# Mutating a minibinder against a YlxP-like protein

The target was a YlxP-like protein from Lysinibacillus.

Target sequence: MIVYAEVEFIIQTAHSLKEKRAVLQRMITRTKQKFNVSIAEIDHQNVWQRTKLALVAVSSSKDAAEREINHALHYLQSNPSWEQLNVWRDYL

Starting binder sequence: NKLAGLSPAEKRRTRHGNIITILMDHAEELAAQIDGDPDPPDVTFEQALDALEAAQTLLRIERGEGSPELAEAQALYERIAARYRRKRQ

Structure prediction before any mutation:
């Protein structure tokens, strides 16, 4: 079972691509360490104050994959360095 | 929204392409961790193999059995699985 999510953030404090990448890399690395999810930036790679992340969880159990995605999204949202704009989910 | 105006099939194909890329990138990172660790944890192997199994399923649907992308995912899967079998002996 695959659970897929897309989430967008605004990083209002980022005033360069370097500052954005520092926040982004920190959060991606921590999320992969804490949860069994795959995560990558899928849009806005060259925009300083925006990012769109995709997350994938794979499990034999839909409930376990969905739980991993929800925990990861909650963790990402908790970061005070950015503000969540929207989130979208799909199940395969 | 970048998917506006696409048919349901086109939207699904785009999502499957994104998922395949994400899973393959993650599996390659885990494979590098395995290669760099003399005693990788079981969970690292299991996560890599799960990601590759899912990627192969989607690659078969989107690219077919003869695609070079599927062959690449299969090769990485077999390499990691072989190392995992040796670890567990």
């Amino acid at each position: 079972m695959i659970v897929y999510a897309e989430v967008e953030f605004i990083i209002q404090t980022a005033h360069s691509l370097k500052e954005k990448r520092a926040v982004l890399q920190r959060m991606i690395t921590r999320t992969k360490q804490k949860f069994n999810v795959s995560i990558a930036e899928i849009d806005h790679q060259n925009v300083w104050q925006r990012t769109k992340l995709a997350l994938v969880a794979v499990s034999s159990s839909k409930d376990a994959a969905e739980r991993e995605i929800n925990h990861a999204l909650h963790y990402l949202q908790s970061n005070p360095s950015w503000e969540q704009l929207n989130v979208w989910r799909d199940y395969l | 929204n970048k998917l506006a105006g696409l048919s349901p099939a086109e939207k699904r194909r785009t999502r499957h392409g994104n998922i395949i890329t994400i899973l393959m990138d993650h599996a390659e990172e885990l494979a590098a961790q395995i290669d760099g660790d003399p005693d990788p944890p079981d969970v690292t192997f299991e996560q890599a193999l799960d990601a590759l199994e899912a990627a192969q399923t989607l690659l078969r649907i989107e690219r077919g059995e003869g695609s070079p992308e599927l062959a690449e995912a299969q090769a990485l899967y077999e390499r990691i699985a072989a190392r995992y079998r040796r670890k567990r002996q």

All structures and binding effects described here were predicted by computation, and none was measured.

## E29R

Mutant E29R was predicted to lower affinity sharply. In the parent, E29 on helix 1 formed a salt bridge with target K32, whereas the mutant could not be placed reliably on the target. Arginine probably turned an attraction between opposite charges into a repulsion.

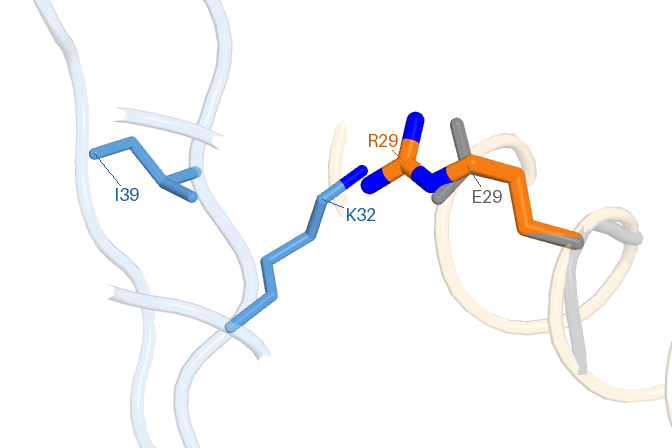
E29R overlaid on the parent's pose, with the old side chain in gray, the new one in orange, and target K32 and I39 in blue. Only one of the repeated predictions is pictured each time, with dashes for its possible hydrogen bonds; the discussion ignores those that don't recur across predictions.

## Q47R

The binder with Q47R was expected to bind more avidly than the parent. At this helix 2 position, both glutamine and arginine lay against target N36 and hydrogen-bonded to it, so the contacts did not explain the gain. The mutant became the new parent.

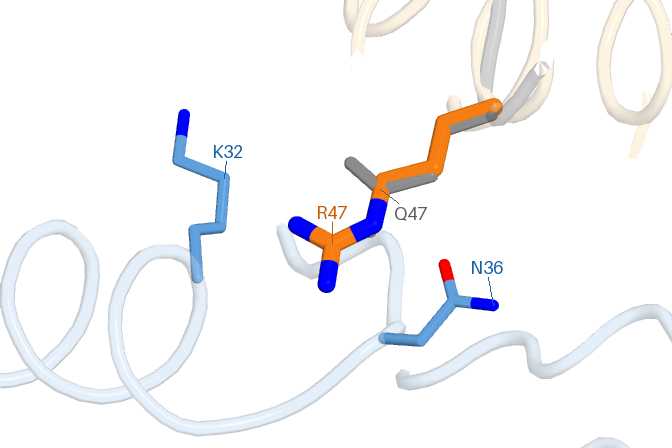
Q47R with target K32 and N36.

## I19W

With I19W, predicted affinity fell steeply. I19 on helix 1 nestled against target Y4, V56 and L92. Tryptophan gave up V56 and reached target I2 and D90. Binder R15 lost target Y4, and binder L58 replaced H16 against target L92. The large ring apparently fitted poorly and shifted its neighbours.

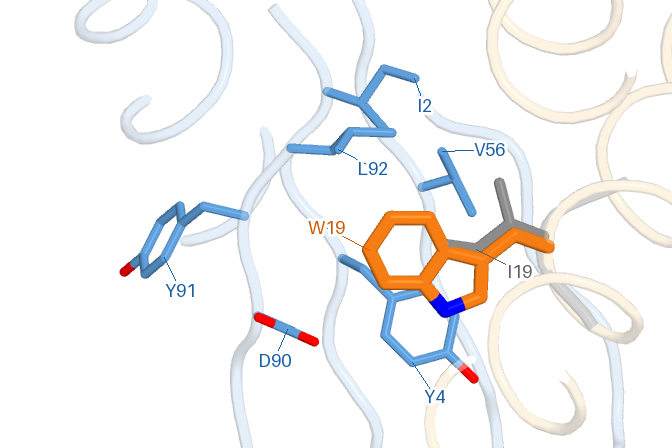
I19W among target I2, Y4, V56, D90 and L92.

## K2R

The K2R mutant's modelled engagement with the target remained steady. K2, in a binder loop, touched target D43 and formed a salt bridge with it, while arginine found no lasting partner. That bridge seemed to contribute little, and the parent was retained.

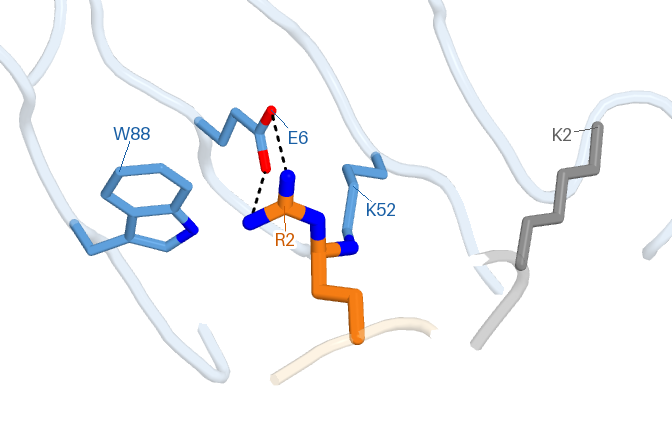
K2R, with the parent overlaid on the mutant's pose, and target E6, K52 and W88.

## H26V

In the predictions, H26V performed far worse than the parent. H26 on helix 1 rested against target S38 and hydrogen-bonded to it. Valine still touched the serine, but its side chain could form no hydrogen bond, which may account for the loss.

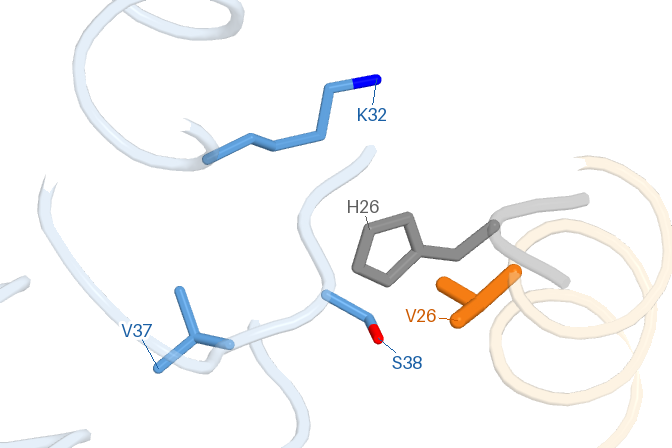
H26V with target K32, V37 and S38.

## E29S

The computed binding of E29S fell short of the parent's. Short, uncharged serine lost the salt bridge to target K32 and made no stable contact in its place. Together with E29R, this suggested that removing the negative charge was costly and reversing it more so.

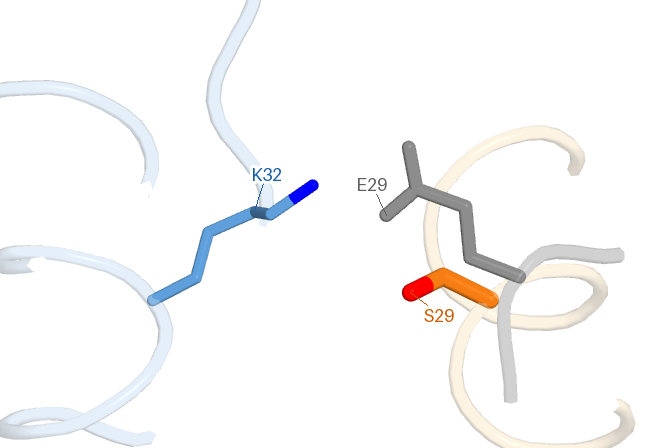
E29S with target K32.

## I19F

Mutant I19F was predicted to be strongly affinity-lowering. Where isoleucine had fitted against target Y4, V56 and L92, phenylalanine yielded no dependable model of the complex. As with tryptophan, a rigid aromatic ring was probably the wrong shape, despite being hydrophobic.

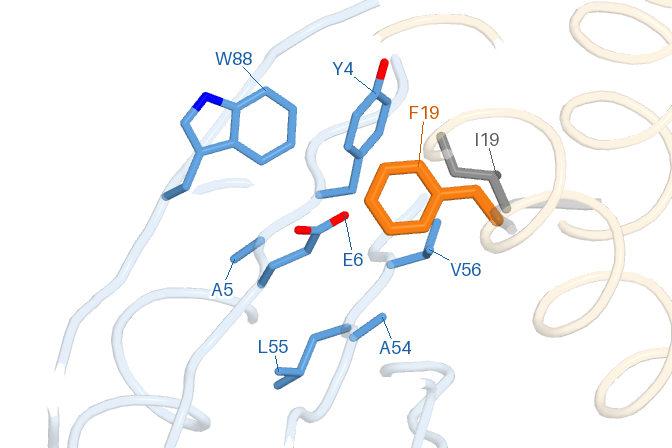
I19F with target residues including Y4, E6, V56 and W88.

## A54S

The A54S binder was expected to bind less avidly than the parent. Binder A54 on helix 2 sat against target I2 and V58, as did the serine. Elsewhere, binder I22 reached target A40, but H26 lost its hydrogen bond to target S38. The added hydroxyl may have been too bulky or too polar for this hydrophobic spot.

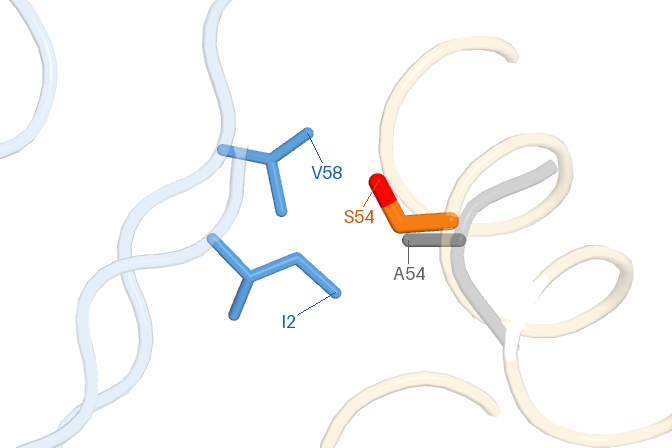
A54S with target I2 and V58.

## I19N

When the binder carried I19N, its computed affinity dropped far below the parent's, and its position on the target became uncertain. Asparagine is close to isoleucine in size but polar, so it probably made a poor partner for target Y4, V56 and L92.

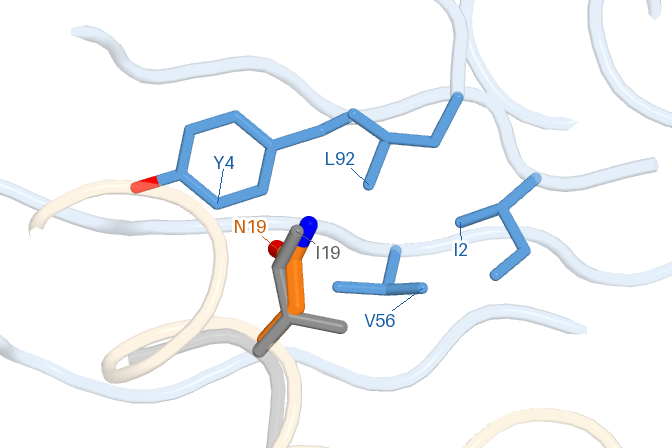
I19N with target I2, Y4, V56 and L92.

## A54G

Modelled engagement intensified greatly with A54G. Without alanine's methyl group, the position only grazed target I2 and V58, yet contacts appeared elsewhere. Binder L23 met target V58, binder H26 met target K32, and binder R47 hydrogen-bonded to the K32 backbone.

Glycine usually destabilizes a helix, but here it may have let the binder settle closer, a reading consistent with the loss on going to the larger serine. Q47R/A54G became the parent.

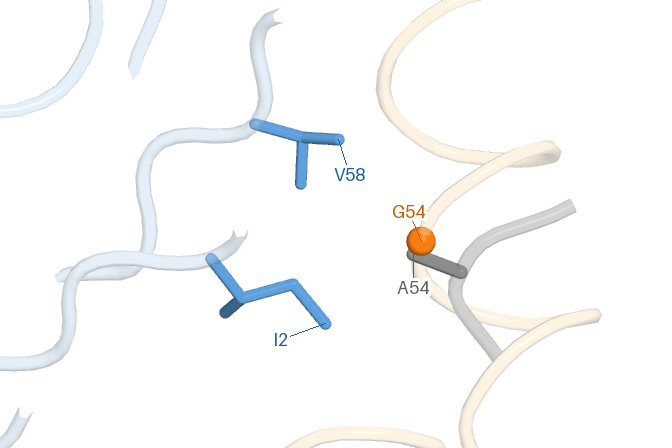
A54G with target I2 and V58.

## R47A

R47A performed worse than the parent in the predictions. Binder R47 lay along target N36 and hydrogen-bonded to the backbone of target K32 and Q33. Alanine lost those bonds and scarcely reached N36, suggesting that the position benefited from a long hydrogen-bond donor.

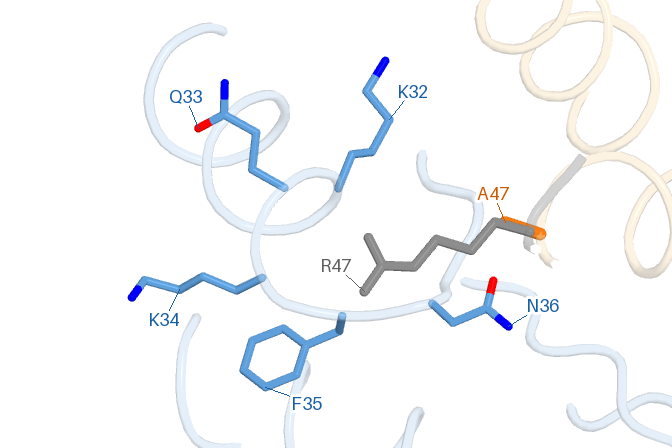
R47A with the target stretch from K32 to N36.

## L58Q

The computed binding of L58Q paralleled the parent's. On helix 2, glutamine leaned on target I2 as leucine had, perhaps using the nonpolar stem of its side chain. The mutation was not carried forward.

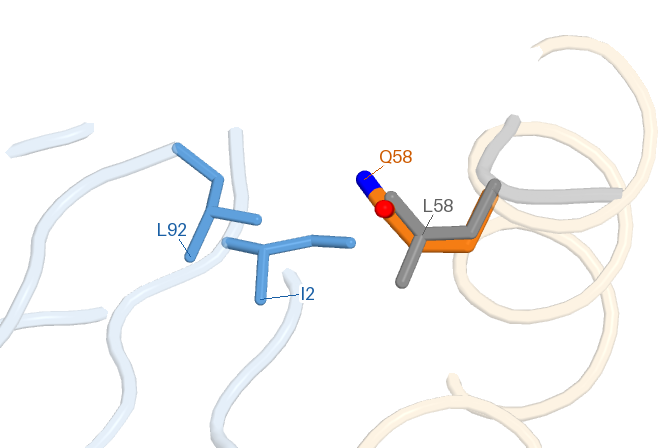
L58Q with target I2 and L92.

## D50Q

Mutant D50Q was predicted to preserve affinity. D50 on helix 2 hydrogen-bonded to target N36, and glutamine did the same, so the negative charge appeared unnecessary. The parent kept D50.

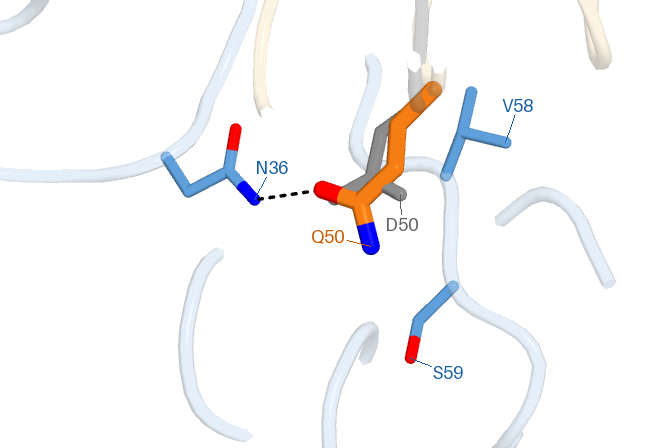
D50Q with target N36, V58 and S59.

## I19L

The I19L binder was expected to bind about as avidly as the parent. Leucine held target Y4 and V56 but released L92. Binder T57 gained target I2, while binder I22 and L23 lost target V56 and V58, respectively. A similarly sized aliphatic residue seemed acceptable where aromatic and polar ones had not been, but the parent kept I19.

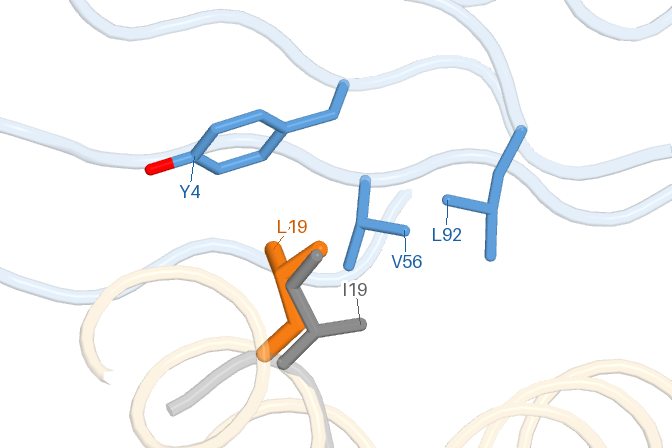
I19L with target Y4, V56 and L92.

## D50R

With D50R, predicted affinity held steady. Arginine traded the hydrogen bond to target N36 for contact with target V58 and S59. Either the exchange was even or the position mattered little, and the parent was unchanged.

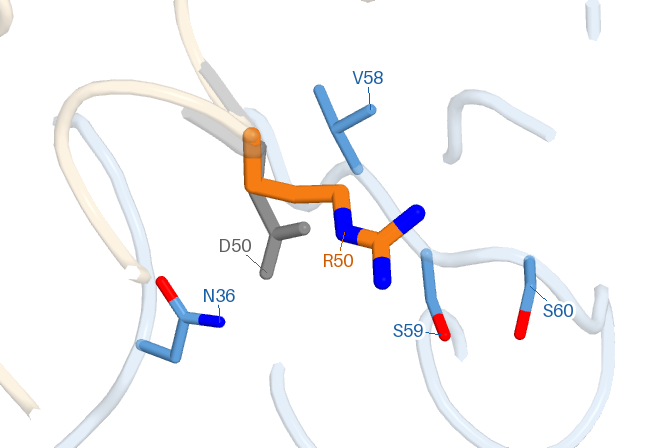
D50R with target N36, V58, S59 and S60.

## R15K

The R15K mutant's modelled engagement stayed level. R15 on helix 1 lay against target Y4 and W88 and formed a salt bridge with target D90. Lysine kept all but the W88 contact, suggesting that a long, positive side chain sufficed. R15 remained in the parent.

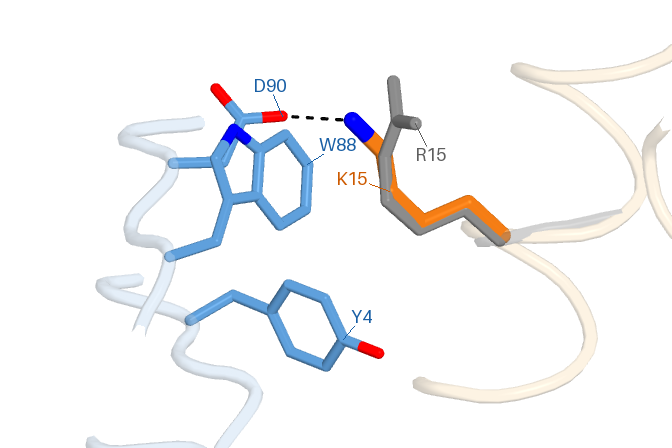
R15K with target Y4, W88 and D90.

## L23W

L23W was predicted to perform much worse than the parent. L23 on helix 1 contacted target V56 and V58, and tryptophan kept both while adding target I2. However, binder I19 lost target L92, and binder I22 lost target V56. The ring may have acted as a wedge, gaining contact at its neighbours' expense.

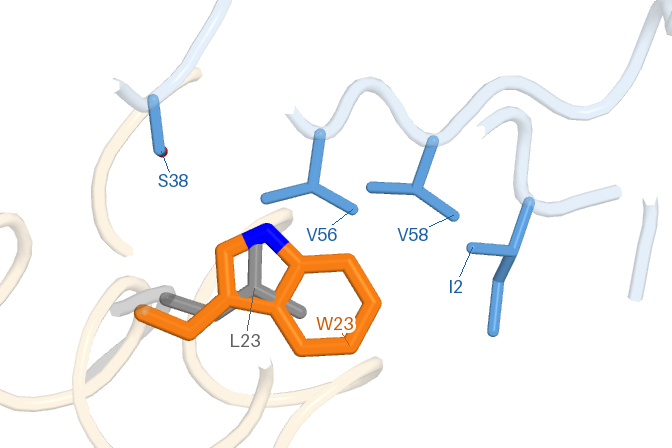
L23W with target I2, S38, V56 and V58.

## N18W

In computed binding, N18W outperformed the parent. N18 on helix 1 had no persistent target partner, whereas tryptophan reached target I42. Binder R15 also gained a salt bridge with target E6, although binder I19 lost target L92 and D50 lost its hydrogen bond to target N36. The ring probably covered unused hydrophobic surface at the edge of the interface, where there was room for it. The mutation was kept.

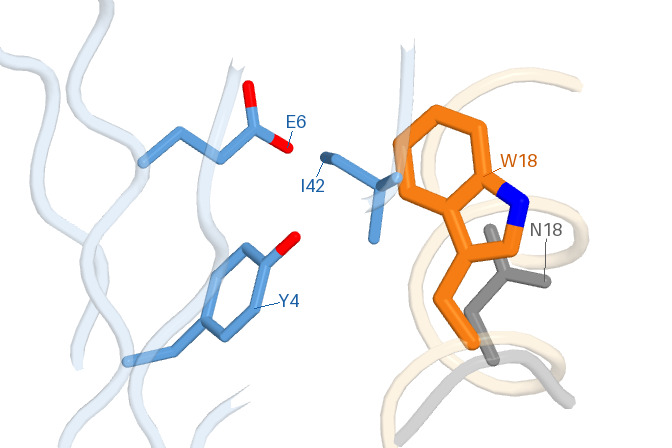
N18W with target Y4, E6 and I42.

## N18W/Q47R/A54G

The best design overall carried N18W/Q47R/A54G. It was predicted to bind far better than the starting binder, and its interface was modelled with confidence.

Final binder sequence: NKLAGLSPAEKRRTRHGWIITILMDHAEELAAQIDGDPDPPDVTFERALDALEGAQTLLRIERGEGSPELAEAQALYERIAARYRRKRQ

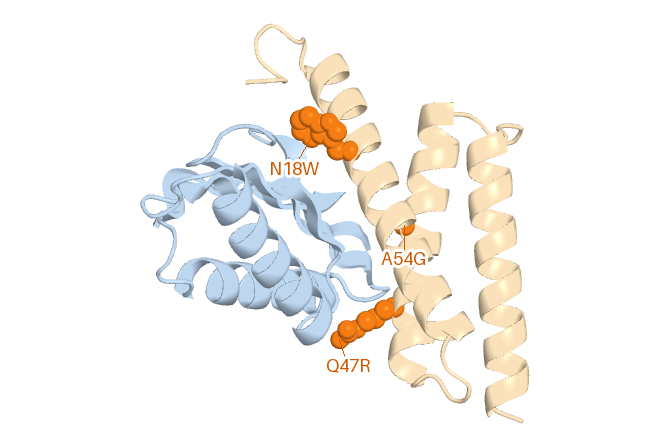
The whole final complex, with the target in pale blue, the binder in pale orange, and N18W/Q47R/A54G as orange spheres.

## What this target wanted from a binder

The predictions favored medium-sized aliphatic side chains where helix 1 crossed the target's strands: isoleucine or leucine at binder position 19, against target Y4 and V56, and leucine at 23, against target V56 and V58. Binder I22 shared this face but was never varied. Glycine did best at binder position 54, opposite target I2 and V58, while tryptophan helped at 18, beside target I42.

Around that core, the predictions favored specific polar partners: histidine at 26 to hydrogen-bond with target S38, glutamate at 29 to pair with target K32, and arginine at 47 to reach the K32 backbone. Position 15 accepted arginine or lysine, and positions 2, 50 and 58 tolerated the substitutions tried.

The changes to avoid, as modelled, were aromatic residues or asparagine at 19, tryptophan at 23, serine at 54, loss or reversal of the charge at 29, and side chains unable to hydrogen-bond at 26 and 47.